# Designing a minibinder against a bacterial GIY-YIG domain protein

The target is a bacterial GIY-YIG domain-containing protein.

Target sequence: MKEYFVYILTNQNNKVMYIGVTNDLNRRIIEHKSKSIPGFTRQYNVDKLVYFESTPDINSAIAREKQLKGWKRSKKDALINAYNPDWNELANLLSP

Starting binder sequence: SLLARFRSMFDDALAAYRRARETGSEFDPDALDIILQFIQDHLDELSPEDARAFRELMAVYDERGGKPIEALYEEGLRILDEIEARQ

Modelled complex:
């Protein structure tokens, strides 16, 4: 069964946000985190996983990604607040 | 300011891209997408004319494979120059 993920990353202070889609969430998050450059610029350390959802349908995942990217920031915040109100890092949930 | 933040992001990303090319190291292919999503999050804080300019850049980026990524960074900076010239 194929599984596709729509996910939201932020930087540490939650001011910069990135929305993506992938068929391998754990690998994709590791890739994002590997680009961190200590002490260089925090603007490019958008690697905290704060939300994800899955679907078996690639077209639904692509449509959902586009939908979320079109939302105002406040609506994206509301989605995260509903499912992860403390804005915790969720990457540790992917690697039992 | 917001526009200064946009400019800083484009400047930093272009410099990093050029350093990666110069040293043969990997560049971050997601950096432009991060910048454009940040701009998208703040479009309602811009004039309609300024927001339209960035929407046009986003449309070019979404077409995929037409433009070198360096040219897209430079276009973002050119848009900011144009906005500042109108103020």

All structures here are computed, and the effects on binding are predictions that no experiment has tested.

## Step 1

What happens on changing the binder's aspartate 30 to isoleucine, in helix 2?

The calculation is indifferent, so the starting design remains the running best. Asp30 forms salt bridges with target Arg28 and Lys35, whereas Ile30 rests against target Tyr18 and His32. Binder Ala13 also gains contact with target Phe40, while binder Asp33 loses its salt bridge to target Lys69. The new packing may roughly offset the lost charge pairs.

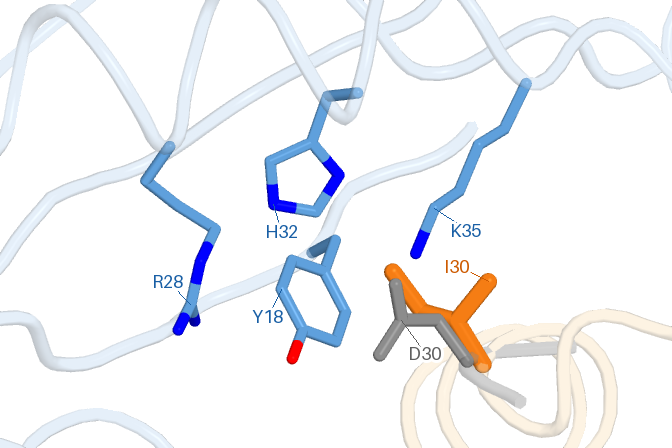
Aspartate 30 to isoleucine, with the old side chain gray, the new one orange, and target Tyr18, Arg28, His32 and Lys35 blue. The close-ups each come from a single predicted structure, whose polar contacts are dashed; the description keeps to bonds found in a majority of the models.

## Step 2

How does the binder fare with methionine 9 to leucine in helix 1, glutamate 26 to aspartate in a loop, and glutamine 37 to alanine in helix 2?

The set is strongly disfavored, and the variant cannot be placed reliably on the target. In the running best, Met9 makes a backbone hydrogen bond with target Tyr44, and Glu26 has no steady partner. Gln37 lies against target Tyr18 and Lys69 and hydrogen-bonds to the backbone of Ile19. Alanine lacks the amide for that bond, a plausible cost, though the substitutions cannot be judged separately.

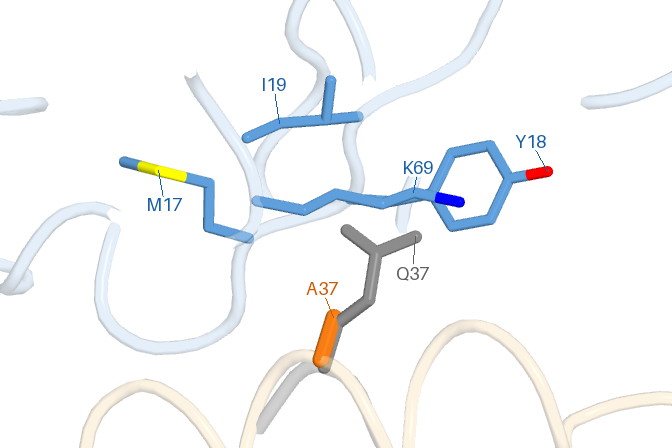
Glutamine 37 to alanine, overlaid on the earlier pose, with target Tyr18, Ile19 and Lys69.

## Step 3

What about serine 8 to glycine in helix 1, with aspartate 41 to serine in helix 2?

The calculation strongly disfavors the pair and finds no dependable binding arrangement. Ser8 only grazes target Tyr44, while Asp41 contacts target Arg73 and pairs with the charge of Lys76. Losing that salt bridge, loosening a helix with glycine, or both could matter in this particular sequence.

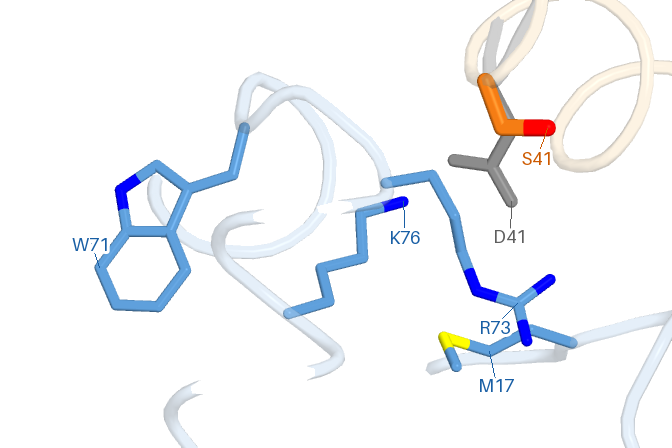
Aspartate 41 to serine, overlaid on the earlier pose, with target Arg73 and Lys76.

## Step 4

How does helix 2 take aspartate 30 to tyrosine and aspartate 33 to phenylalanine?

This variant is disfavored, and its placement is uncertain. Neutral rings cannot keep Asp30's salt bridges to target Arg28 and Lys35, or Asp33's to target Lys69. Step 1 loses these without penalty, so the difficulty may be fitting two bulky rings near target Tyr18.

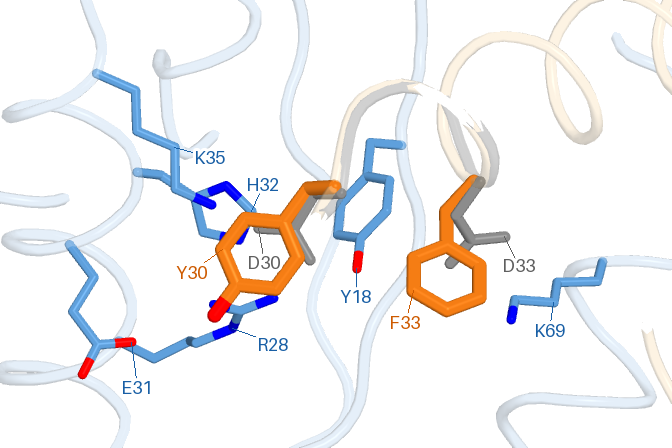
Aspartate 30 to tyrosine and aspartate 33 to phenylalanine, overlaid on the earlier pose, with target Tyr18, Arg28, Lys35 and Lys69.

## Step 5

What follows from arginine 19 to leucine in helix 1 and aspartate 28 to glutamine in the loop?

The calculation disfavors them, leaving the complex ill defined. Binder Arg19 leans on target Phe40, and binder Asp28 forms a salt bridge with target Lys35. Glutamine cannot supply that charge, but either substitution could be responsible.

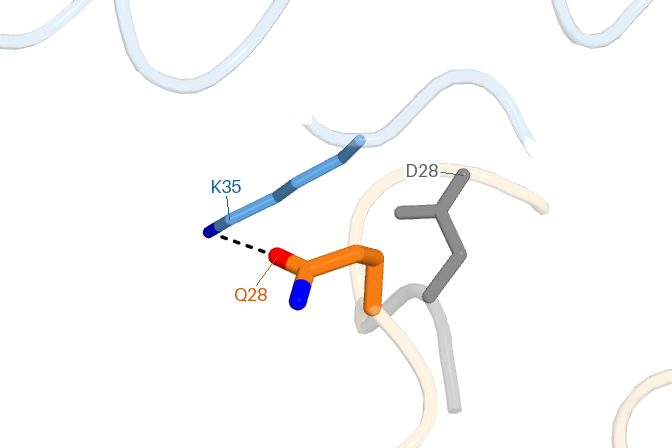
Aspartate 28 to glutamine, with target Lys35.

## Step 6

What if arginine 5 to phenylalanine, in helix 1, accompanies aspartate 30 to isoleucine?

The pair is favored and becomes the running best. Arg5 hydrogen-bonds to target Gln43, whereas Phe5 settles against target Lys15, Val16, Gln43 and Tyr44. Ile30 again trades salt bridges for contact with target Tyr18. Since that trade alone is neutral, Phe5 probably drives the gain, its ring covering nonpolar parts of those side chains.

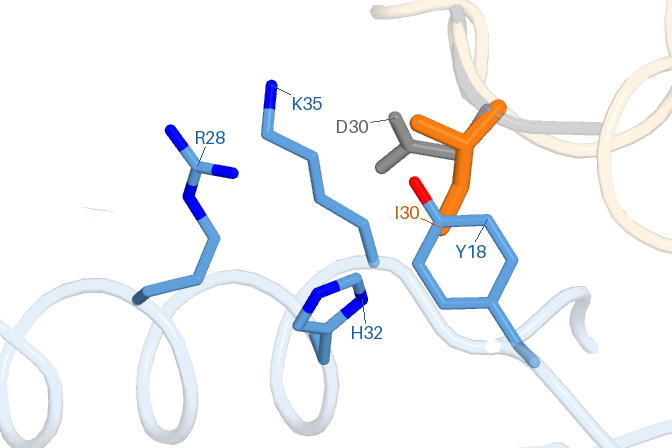
Aspartate 30 to isoleucine, with target Tyr18, Arg28, His32 and Lys35.

## Step 7

Where do methionine 9 to leucine and glutamine 37 to asparagine lead?

They are strongly disfavored, with no trustworthy model of the complex. In the running best, Met9 rests on target Tyr44, and Gln37 contacts target Tyr18, Ile19 and Lys69. Asparagine keeps the amide but is a carbon shorter, perhaps too short to reach the Ile19 backbone. However, Leu9 also appears in step 2 and could explain both results.

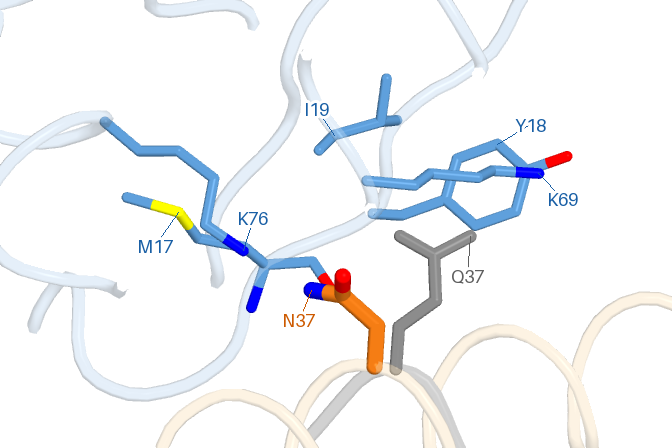
Glutamine 37 to asparagine, with target Tyr18, Ile19 and Lys69.

## Step 8

What comes of phenylalanine 38 to glutamine, isoleucine 39 to valine and aspartate 41 to serine, all in helix 2?

The calculation favors the trio, which is carried forward. Phe38 lies against target Lys15 and Val16; Gln38 keeps Val16 and adds target Met17, hydrogen-bonding to its backbone. Ser41 retains contact with target Arg73, adds a backbone-to-backbone hydrogen bond there, and replaces the salt bridge to target Lys76 with a hydrogen bond. Position 39 has no steady contact either way.

Elsewhere, binder Asp33 hydrogen-bonds to target Tyr18 and binder His42 meets target Arg73, while binder Phe5 and Ile30 lose target Tyr44 and Tyr18, respectively. The new hydrogen bonds plausibly outweigh those losses. Ser41 also belongs to the disfavored pair of step 3, so its companions seem to matter.

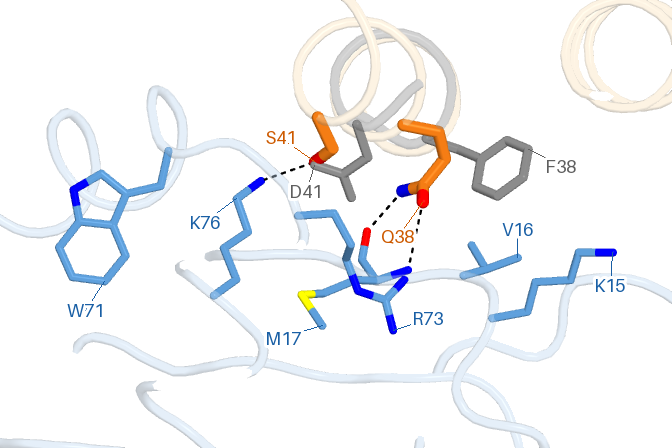
Aspartate 41 to serine and phenylalanine 38 to glutamine, with target Val16, Met17, Arg73 and Lys76.

## Step 9

How do alanine 13 to threonine and arginine 19 to methionine in helix 1 combine with isoleucine 34 to leucine in helix 2?

The combination is disfavored. Thr13 only brushes target Phe40, where Ala13 sits snugly, and position 19 has no steady partner before or after. Leu34 keeps target Tyr18 and Val46 and adds Val16 and Phe40. Other contacts form too, but binder Phe5, Asp12 and Gln38 lose packing with target Lys15, Tyr44 and Met17, respectively. Extra contacts at one position need not improve the whole.

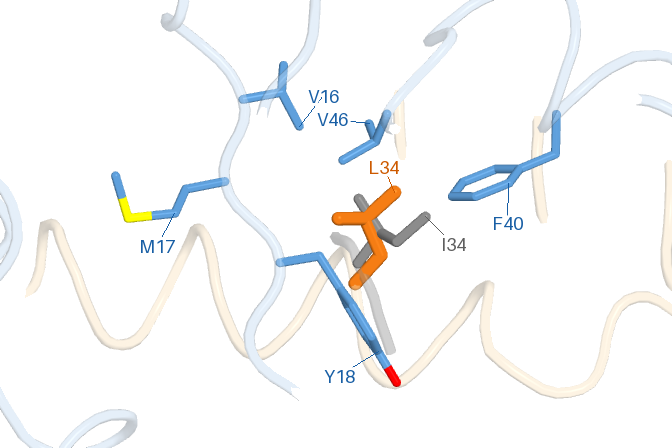
Isoleucine 34 to leucine, with target Val16, Tyr18, Phe40 and Val46.

## Step 10

What does serine 8 to glycine do on its own?

It is favored by the calculation and joins the running best. Ser8 by now hydrogen-bonds to target Tyr44, which Gly8 scarcely reaches. The gain belongs to this substitution, but the contacts do not explain it.

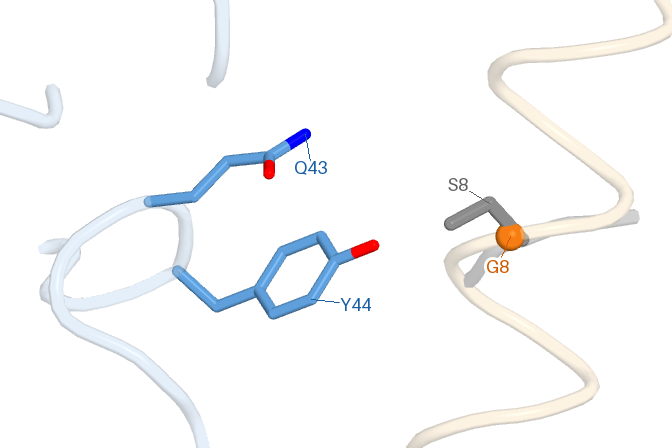
Serine 8 to glycine, with target Gln43 and Tyr44.

## Step 11

And phenylalanine 27 to threonine, in the binder's loop?

The result is about even, so Phe27 stays. Both side chains only skim target Ile37 in this comparison, which may be why the choice matters little. Binder Asp33 loses its hydrogen bond to target Tyr18 without evident cost.

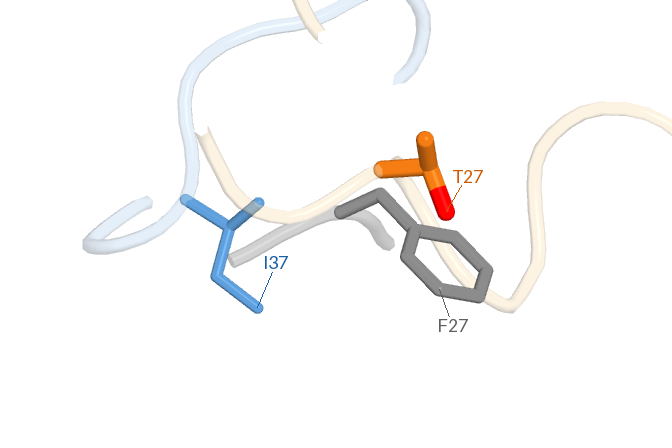
Phenylalanine 27 to threonine, with target Ile37.

## Step 12

What is the effect of glutamate 26 to valine in the loop, with glutamine 40 to glutamate in helix 2?

The calculation disfavors the pair. Val26 gains a faint contact with target Pro38, while Glu40, like Gln40, hardly engages target Lys69 and Gly70, forming no salt bridge. Binder Ile34 shifts from target Val46 to Phe40. These small changes offer no clear explanation.

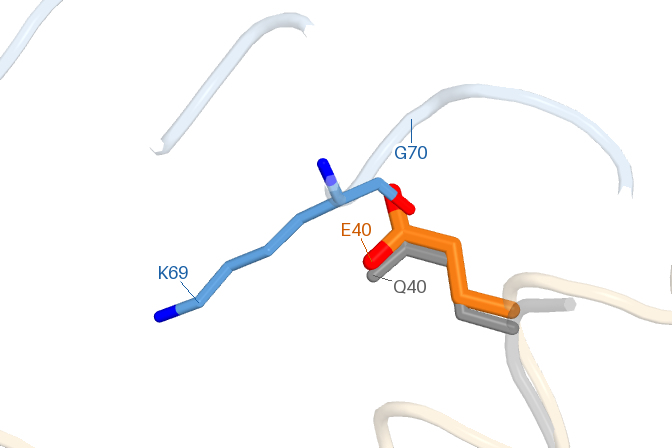
Glutamine 40 to glutamate, with target Lys69 and Gly70.

## Step 13

How does the design respond to aspartate 12 to alanine in helix 1, arginine 52 to alanine in helix 3, and alanine 71 to glutamate in helix 4?

The set is favored, and all three are kept. Ala12 gives up Asp12's hydrogen bond to target Tyr44 but nestles against both that ring and target Phe40. Binder Asp28 loses contact with target Ile37. A methyl group may suit this aromatic patch better than a charge, although positions 52 and 71, without steady target contacts, could contribute indirectly.

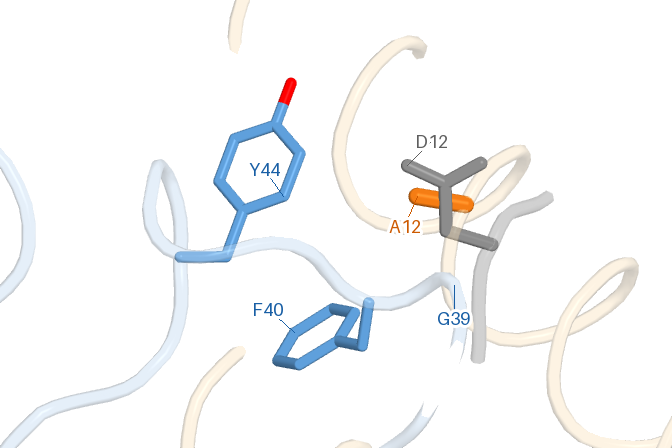
Aspartate 12 to alanine, with target Gly39, Phe40 and Tyr44.

## Step 14

What happens with phenylalanine 5 to tyrosine, isoleucine 30 to leucine and glutamine 40 to arginine?

The calculation strongly disfavors this variant. Tyr5 keeps contact with target Lys15 and hydrogen-bonds to its backbone, but loses Val16. Leu30 meets target Tyr18, as Ile30 now does, and Arg40 remains marginal to target Lys69 and Gly70. The lost nonpolar contact may contribute, but hardly explains so large a drop.

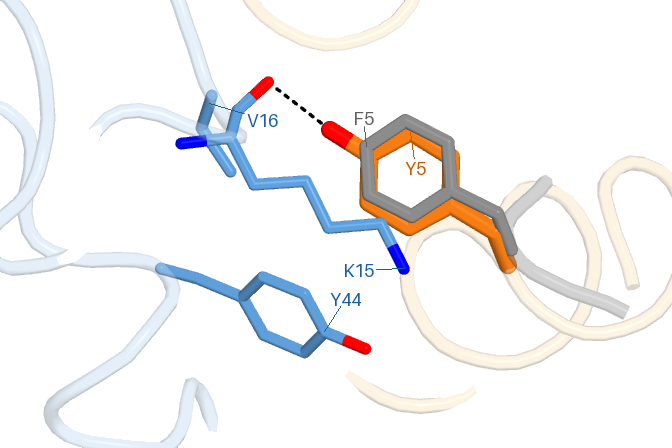
Phenylalanine 5 to tyrosine, with target Lys15, Val16 and Tyr44.

## Step 15

What about glutamine 40 to methionine and serine 41 to aspartate, plus leucine 57 to isoleucine in helix 3?

These are strongly disfavored, and no reliable placement emerges. Binder Gln40 is peripheral and Leu57 has no steady target contact, so suspicion falls on losing Ser41, which hydrogen-bonds to target Arg73 and Lys76. Aspartate is accommodated in the starting design but may not fit the arrangement reached in step 8.

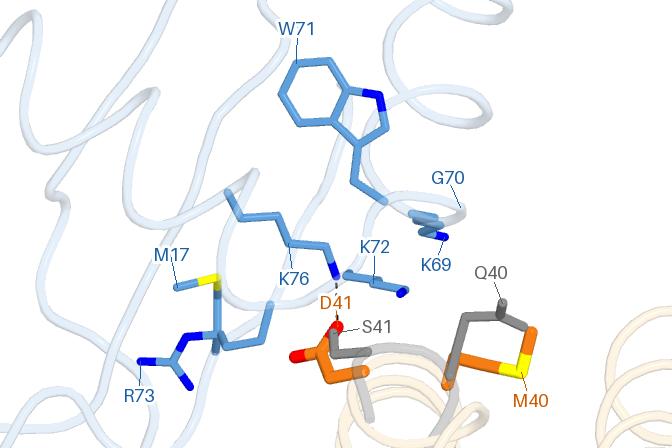
Serine 41 to aspartate and glutamine 40 to methionine, with target Lys69, Gly70, Arg73 and Lys76.

## Step 16

How does helix 2 take alanine 31 to valine, glutamine 38 to isoleucine and serine 41 to isoleucine?

The calculation strongly disfavors them and cannot settle on a binding geometry. In the running best, Ala31 sits against target Phe40, while Gln38 and Ser41 hydrogen-bond to the target's Met17 backbone and Lys76, respectively. Isoleucine side chains cannot make those bonds, and the added branching may crowd the interface.

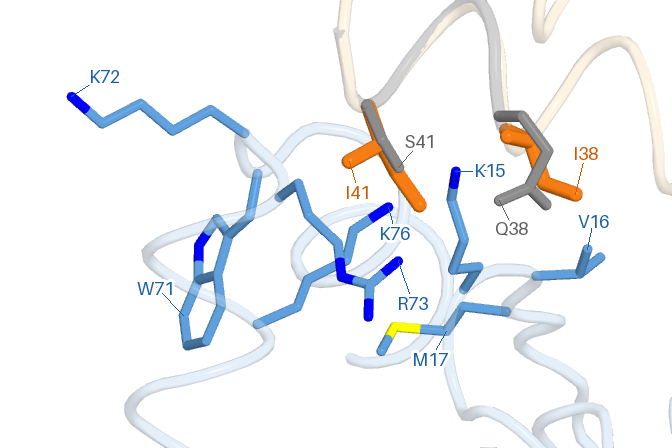
Serine 41 to isoleucine and glutamine 38 to isoleucine, overlaid on the earlier pose, with target Val16, Met17, Arg73 and Lys76.

## Step 17

What does alanine 16 to leucine do in helix 1?

It is disfavored. Ala16 lies against target Gly39, whereas Leu16 contacts target Phe40 instead. The smaller side chain probably lets the helix approach this target loop more closely.

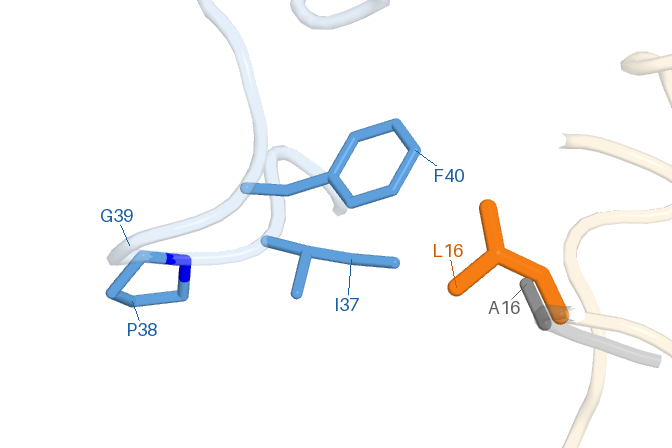
Alanine 16 to leucine, with target Gly39 and Phe40.

## What the predictions favor

The overall best is the design from step 13, strongly favored over the start and with a confidently predicted interface. It carries the substitutions of steps 6, 8, 10 and 13.

Final binder sequence: SLLAFFRGMFDAALAAYRRARETGSEFDPIALDIILQQVQSHLDELSPEDAAAFRELMAVYDERGGKPIEELYEEGLRILDEIEARQ

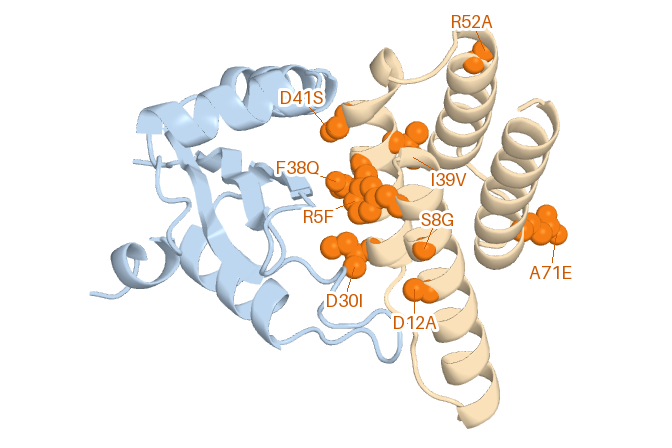
The final complex, with the target pale blue, the binder pale orange and side chains that differ from the start as orange spheres.

On binder helix 1, the predictions favor a nonpolar ring at position 5 against target Lys15 and Val16, and glycine at 8. Binder Met9 and small alanines at 12, 13 and 16 cover the target loop bearing Gly39, Phe40 and Tyr44.

On helix 2, they favor nonpolar Ile30, Ala31, Ile34 and Ile35 against target Tyr18, Phe40 and Val46, followed by neutral hydrogen-bonding residues. Binder Gln37 and Gln38 reach the target's strand backbone at Ile19 and Met17, and a small Ser41 meets target Arg73 and Lys76.

The predictions argue against leucine at binder position 16. Less certainly, because the evidence comes from combined substitutions, they also discourage tyrosine at 5, paired rings at 30 and 33, leucine at 9 with a shortened side chain at 37, isoleucines at 38 and 41, and restoring aspartate at 41.